# A helical minibinder against a cupin surface

Exposed strands and loops pose a mixed chemical problem: a binder must cover nonpolar side chains without stranding the polar groups between them. Here such a site lies on a cupin type-2 domain-containing protein from Eubacteriales, and the binder is a 69-residue miniprotein. All structures and outcomes below are computed predictions, untested by experiment.

Target: MKEVEVLKSAENYSVGNIGKFGELGQYEYYHPLTKFNIPGKVFVGESLDMTSIEMSVQLLKAGGEIPFDHKHKTNEEIYVVIKGNGEFIVDDERIPVKEGSVIRIGTKAKRRWRNNSDSDLIVMVIQGKERSLVNYNVSDGYME

Starting binder: GKTPYQRVREALDRLKEEGESLSPEEAAEIIEILMTGMMVIAVLGDATPEEKELIRESMAAIKEDRERR

Modelled complex:
Amino acid sequence: MKEVEVLKSAENYSVGNIGKFGELGQYEYYHPLTKFNIPGKVFVGESLDMTSIEMSVQLLKAGGEIPFDHKHKTNEEIYVVIKGNGEFIVDDERIPVKEGSVIRIGTKAKRRWRNNSDSDLIVMVIQGKERSLVNYNVSDGYME
Amino acid sequence: GKTPYQRVREALDRLKEEGESLSPEEAAEIIEILMTGMMVIAVLGDATPEEKELIRESMAAIKEDRERR
Repeated sequence: MKEVEVLKSAENYSVGNIGKFGELGQYEYYHPLTKFNIPGKVFVGESLDMTSIEMSVQLLKAGGEIPFDHKHKTNEEIYVVIKGNGEFIVDDERIPVKEGSVIRIGTKAKRRWRNNSDSDLIVMVIQGKERSLVNYNVSDGYME
Repeated sequence: GKTPYQRVREALDRLKEEGESLSPEEAAEIIEILMTGMMVIAVLGDATPEEKELIRESMAAIKEDRERR
């Protein structure tokens, strides 16, 4: 089973590599409570010691889907379509997506999504605590 | 060992048959198995008609359990 390659773990940064997006099918996420292996999904949060953001990448093969609505209690999410085409259903609204689509979904919206195309769909999912963004754009940065 | 279909079927049957007598913790564990198992069945795009029906039944049972509690 493929694992995230951790290249560096320092006090104030870490570096990893998840490999080529076309090879995501080599990942499985082991769910410790249910003991299922979910194919095509990789998380980086624990391996990179992240504290405020979780990130994963999910492959859906043609016709594949996340077949149920769900919400998050605390974290908002942004979904970034890396490759392919698909469809999100958010609060029962159908939203077609393609490479470059970005979809922010807050804690109050139910969502599910599917690959209604004939090729691979690759989606990066980033979550963070809703309302915790300090500043938009470059405003939090400073020269050092 | 058991297939994802078998595990989801067993969890579904238990939820439907024992639902009213299950503690909130027991129901949550069963529902976690249902949700995770549905993902395993569905993400590769090759679910059979029987597996798709199981997913539909599982979603309905989860909704019914939430409304009952």

Binder helix 2 supplies most contacts, running from target H31, T34 and F36 past F68 to P39 and K61. Helices 1 and 3 flank it. Replacements always refer to the binder.

## The loop after helix 2

Trial 1 makes L44Y, at a loop leucine that touches only target P39. The result is a large predicted gain, and Y44 is carried forward. The tyrosine contacts target P39, G40, L59 and K61 and hydrogen-bonds to the G40 backbone. Its ring probably helps by covering more surface while placing a hydroxyl beside a polar partner.

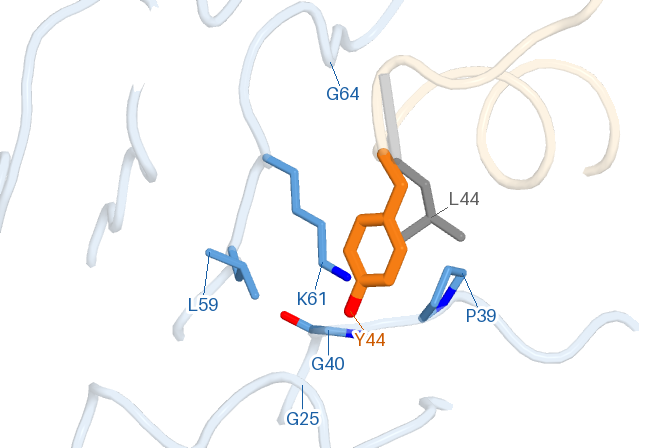
L44Y near target P39, G40, L59 and K61, with the old side chain gray, the new one orange and target residues blue. Only one of the repeated predictions is pictured each time, with dashes for its possible hydrogen bonds; only those that persist from model to model count as bonds in the text.

Trial 2 combines E32D/M35F/T36G/Y44F. E32 hydrogen-bonds to target H31, M35 rests on target F68, T36 contacts target H31, T34, F36 and I38, and Y44 bonds to target G40. The modelled interaction gets much weaker. The H31 and G40 bonds disappear, as does binder V43's backbone bond to target K61. F35 still meets F68, but G36 hardly reaches the target. Lost bonds and lost packing could both contribute.

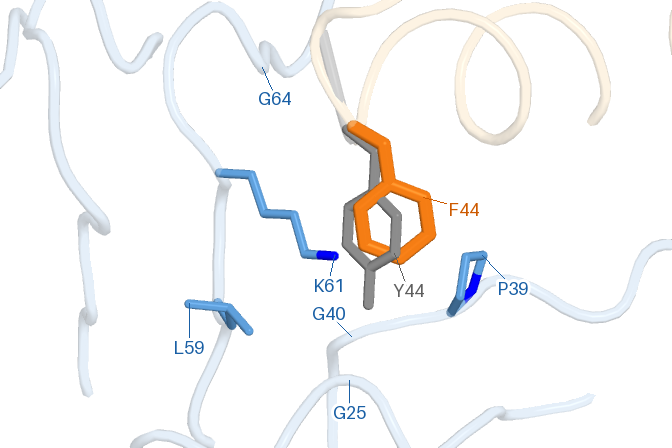
Y44F beside target P39, G40, L59 and K61.

## Helix 2 and its flanks

Trial 3 tests M39H/V40Y/V43S/M59V. M39 lies against target I66 and F68, V40 against F36, I38 and P39, V43 against P39 and L60, and M59 against F68. The variant is predicted to bind far more weakly. H39 gains a hydrogen bond to target Q58 but leaves F68, Y40 keeps only F36, S43 only P39, and V59 makes glancing contact. Binder Y44 also loses its bond to target G40. One new bond apparently cannot offset these losses.

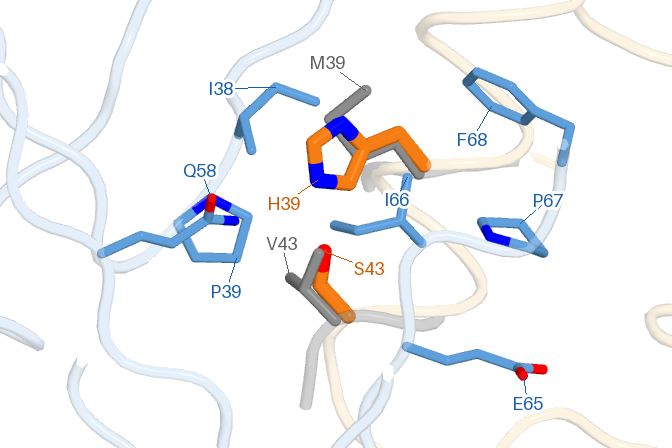
V43S and M39H near target I38, P39, Q58, I66 and F68.

In trial 4, R7F/T36M/V43H/Y44I changes R7, which touches target F36 and bonds to the T34 and K35 backbone, along with the closely surrounded T36, V43 beside target L60, and Y44 beside target G40. A large predicted loss follows, with no reliable bound arrangement. F7 and I44 cannot make their predecessors' side-chain hydrogen bonds, which may contribute.

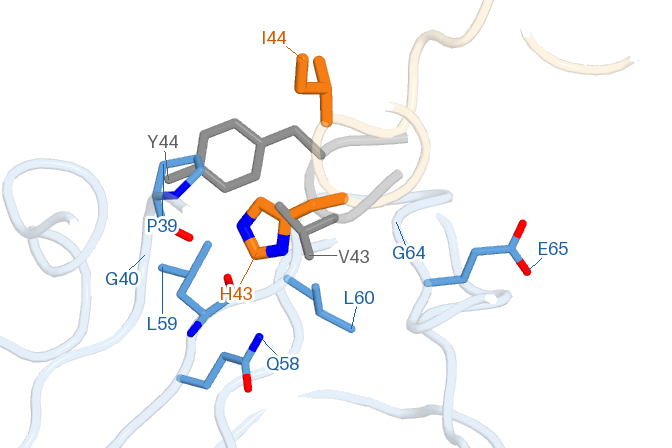
V43H and Y44I near target P39, G40, L59 and L60.

Trial 5 introduces R7L/I33L/M38F/V43I. R7 and I33 both contact target T34 and F36, M38 meets target F68, and V43 meets target P39 and L60. This design is far inferior by the score, and its placement is uncertain. Apart from losing the arginine, it only exchanges nonpolar shapes, but no contacts are available to identify the cause.

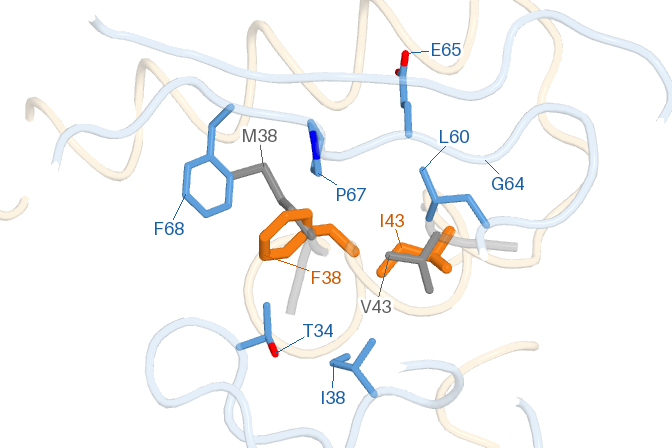
V43I and M38F near target I38, L60, P67 and F68.

Trial 6 makes M39E alone, where methionine covers target I66 and F68. It is predicted to weaken binding greatly and yields no dependable complex. In this sequence, a carboxylate may be unable to recover the cost of shedding water beside nonpolar residues.

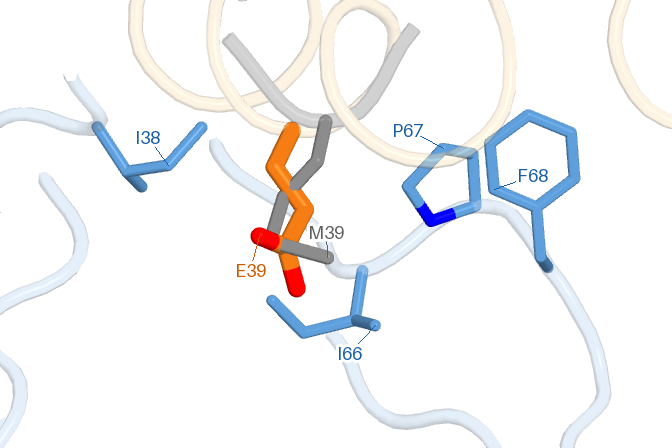
M39E beside target I38, I66, P67 and F68.

Trial 7 applies V8E/E32Q/M38L/Y44F. V8 grazes target F36, E32 bonds to target H31, M38 touches target F68, and Y44 bonds to target G40. The predicted loss is large, and the binder has no well-defined position. The tyrosine hydroxyl is again missing, although the other replacements could matter as much.

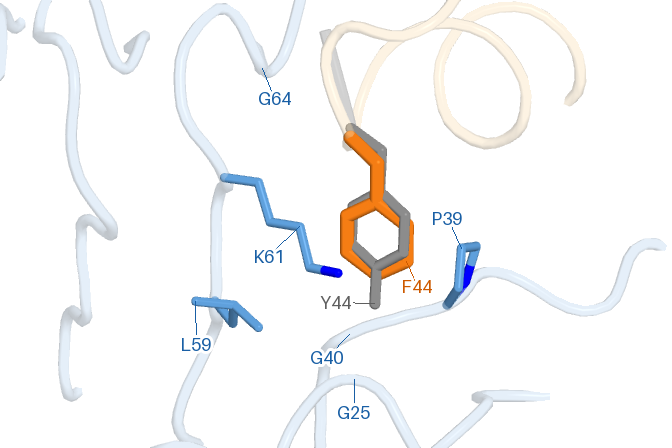
Y44F with target P39, G40, L59 and K61.

Trial 8 makes P4Y/R7I/I33L/G45Y. P4 brushes target F36, R7 and I33 contact target T34 and F36, and loop residue G45 just reaches target A62, G63 and G64. Predicted binding is much weaker, without a trustworthy pose. The tyrosines might crowd the interface edges, or the loop might need glycine's flexibility.

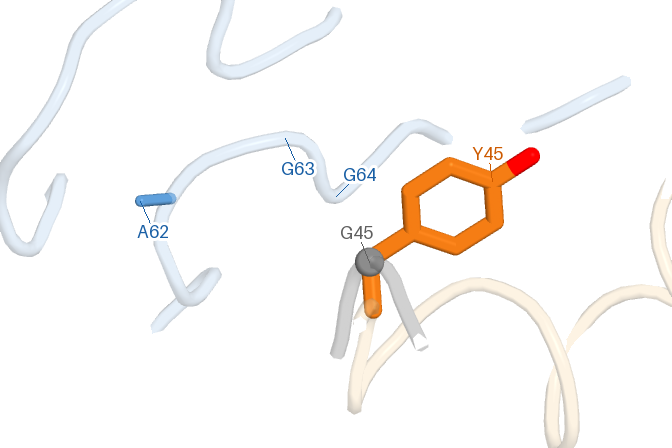
G45Y near target A62, G63 and G64.

## The middle and end of helix 2

Trial 9 makes V43Q alone. The valine contacts target P39 and L60, and its backbone bonds to that of target K61. The modelled interaction gets weaker. Q43 hydrogen-bonds to the P39 backbone but gives up L60 and the K61 bond, while binder E32 loses target H31 and Y44 packs less against target G40. The exchange seems unfavorable in this setting.

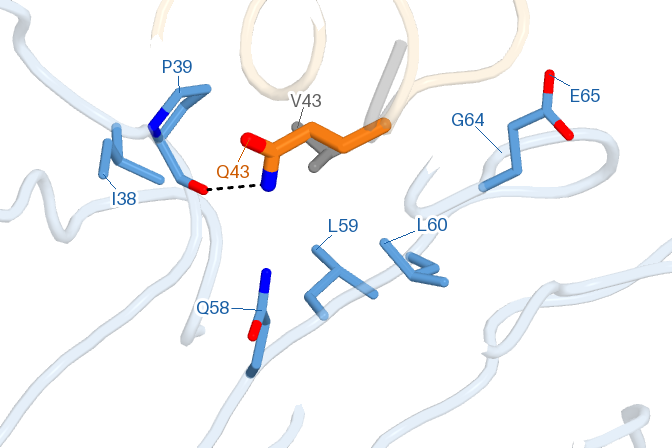
V43Q among target P39, Q58, L59 and L60.

Trial 10 tests M38R, at a methionine resting on target F68. The outcome is a large predicted loss, with no credible binding position. A charged guanidinium group is plausibly a poor substitute for methionine's nonpolar tip against this ring.

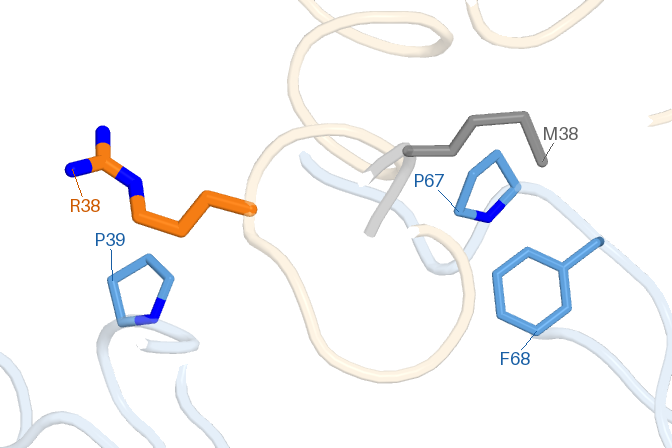
M38R near target P67 and F68, with the variant laid onto the earlier design's pose.

Trial 11 combines R7F/M35S/V43L/Y44F. R7 bonds to the target T34 and K35 backbone, M35 contacts target F68, V43 contacts target P39 and L60, and Y44 bonds to target G40. The variant is far inferior by the score and cannot be placed reliably. Removing hydrogen-bonding groups at both ends while shortening a partner of F68 may explain this.

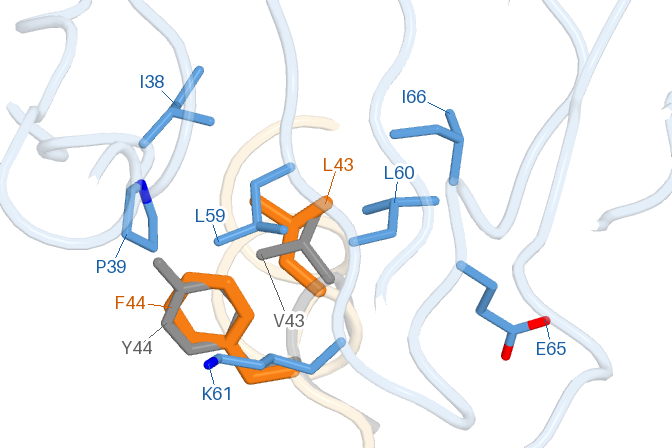
V43L and Y44F near target P39, L59, L60 and K61.

Trial 12 makes R7Y/M35G/A42V/Y44L. It alters R7 at target T34, M35 at target F68, Y44 at target G40, and A42, which touches target P67 and shares a backbone bond with target E65. These replacements are predicted to weaken binding sharply, leaving the complex ill-defined. Leucine undoes the change from trial 1, glycine may destabilize the helix, and valine may obstruct the close backbone approach.

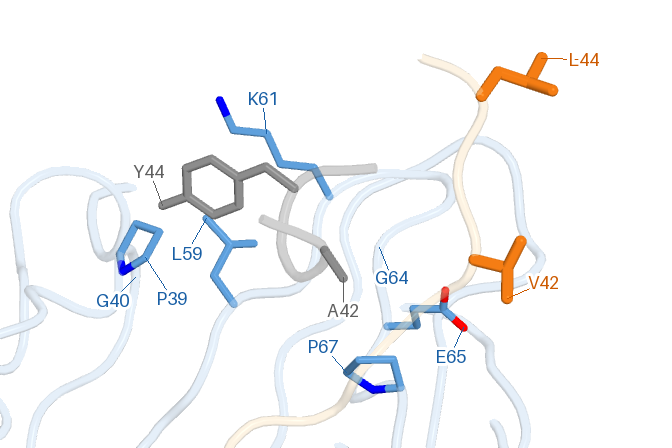
Y44L and A42V near target P39, G40, E65 and P67, with the variant laid onto the earlier design's pose.

Trial 13 applies K16R/E20D/M39E/V43Q. K16 and E20 in helix 1 have no persistent target contact, M39 covers target I66 and F68, and V43 meets target P39 and L60. The variant is predicted to bind more tightly, and all four replacements are carried forward. E39 forms a salt bridge with target K41, hydrogen-bonds to Q58 and packs against I38 and I66. Q43 bonds to the target P39 and L59 backbone and retains the K61 backbone bond. Binder I55 gains contact with target P67, while E32 loses target H31 and V40 loses target P39.

M39E and V43Q each gave a predicted loss alone. One helical turn apart, they may together settle the helix where both find polar partners. However, R16 and D20, though still out of contact, cannot be excluded as contributors.

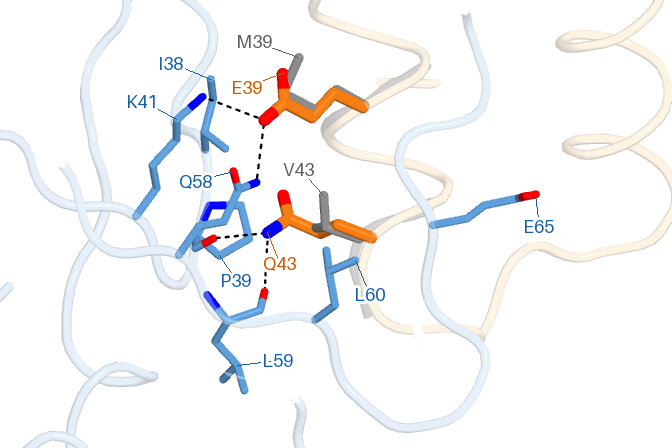
V43Q and M39E with target P39, K41, Q58 and L59.

## Helix 3 and the wider interface

Trial 14 introduces P24D/I30V/M59N/D65F. Only M59 reaches the target, lightly touching P67 and F68. The modelled interaction gets stronger, and this becomes the best design so far. N59 hydrogen-bonds to the target P67 backbone, while the other new residues stay out of contact. Binder P4 now packs against target F36 and E32 recovers target H31, although Q43 loses its bond to target L59. Turning a marginal contact into a hydrogen bond is a plausible benefit, but N59 is not tested alone.

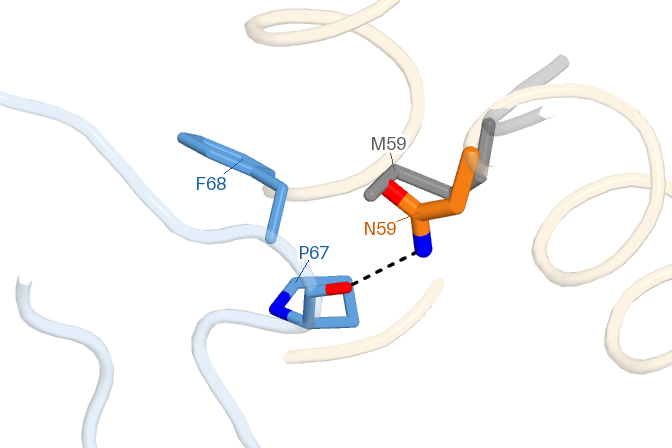
M59N beside target P67 and F68.

Trial 15 tests P4K/E32A/Q43S/I55E. P4 contacts target F36, E32 bonds to target H31, Q43 bonds to the target P39 backbone, and I55 rests on target P67. The result is a predicted loss. K4 and E55 preserve their packing, but E55 brings a negative charge near target E65. A32 loses the H31 bond, and S43 keeps only the backbone bond to K61. Repulsion and missing hydrogen bonds probably outweigh binder V40's renewed contact with target P39.

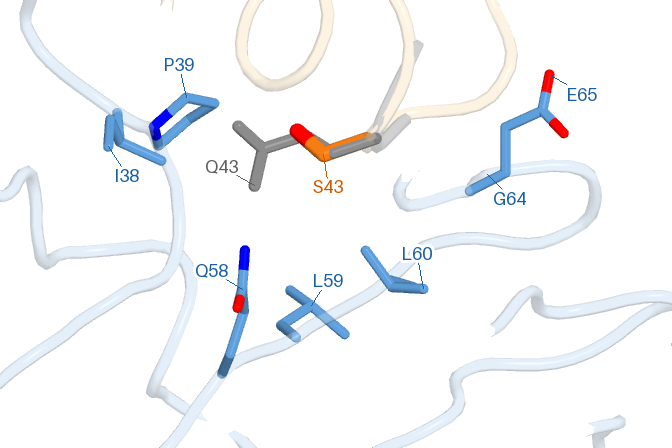
Q43S near target P39, Q58, L59 and L60.

Trial 16 makes R7V/M35F/E39V/Y44H. R7 bonds to target T34, M35 touches target F68, E39 engages target K41 and Q58, and Y44 bonds to target G40. The variant is predicted to bind much more weakly. V7 keeps target F36, F35 and V39 touch only F68, and H44 only K61. Binder E29 and I33 pick up target L33, while I33 and T36 leave target F36. The simultaneous loss of the salt bridge and several hydrogen bonds is a likely cause.

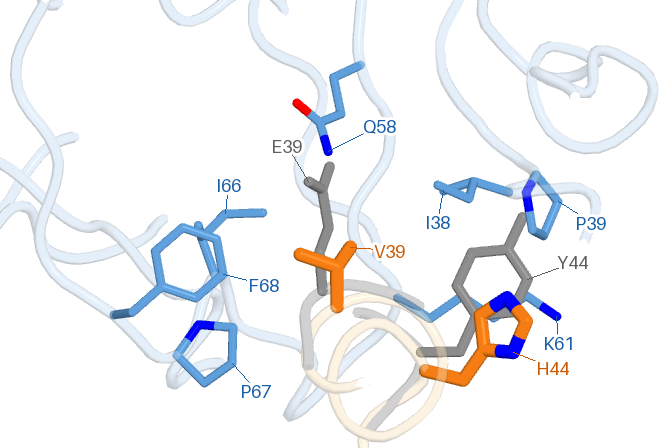
E39V and Y44H near target P39, Q58, K61, I66 and F68.

## The complete interface

The best design overall comes from trial 14 and carries K16R/E20D/P24D/I30V/M39E/V43Q/L44Y/M59N/D65F. It shows a large predicted gain over the start, and its interface is modelled with confidence.

Final binder: GKTPYQRVREALDRLREEGDSLSDEEAAEVIEILMTGMEVIAQYGDATPEEKELIRESNAAIKEFRERR

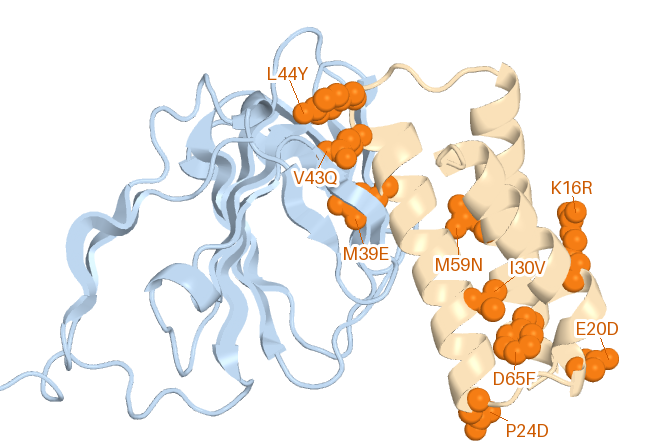
The final complex, with the target pale blue, the binder pale orange and side chains that differ from the start as orange spheres.

The predictions favor nonpolar packing bordered by well-placed hydrogen bonds. The clearest preference is tyrosine at binder position 44, covering target P39, L59 and K61 and bonding to the G40 backbone. The best design also covers target F36 with P4, R7, I33, T36 and V40, meets target F68 with M35 and M38, and keeps the small A42 against target E65.

Among polar residues, the predictions favor E39 and Q43 together, reaching target K41, Q58 and the P39 backbone. They also support R7 at target T34, E32 at target H31 and N59 at target P67, although that evidence comes from combined replacements. They disfavor arginine at binder position 38 and either E39 or Q43 introduced alone. More tentatively, they argue against glycine within helix 2, an acid at position 55 near target E65, and removal of the Y44 hydroxyl.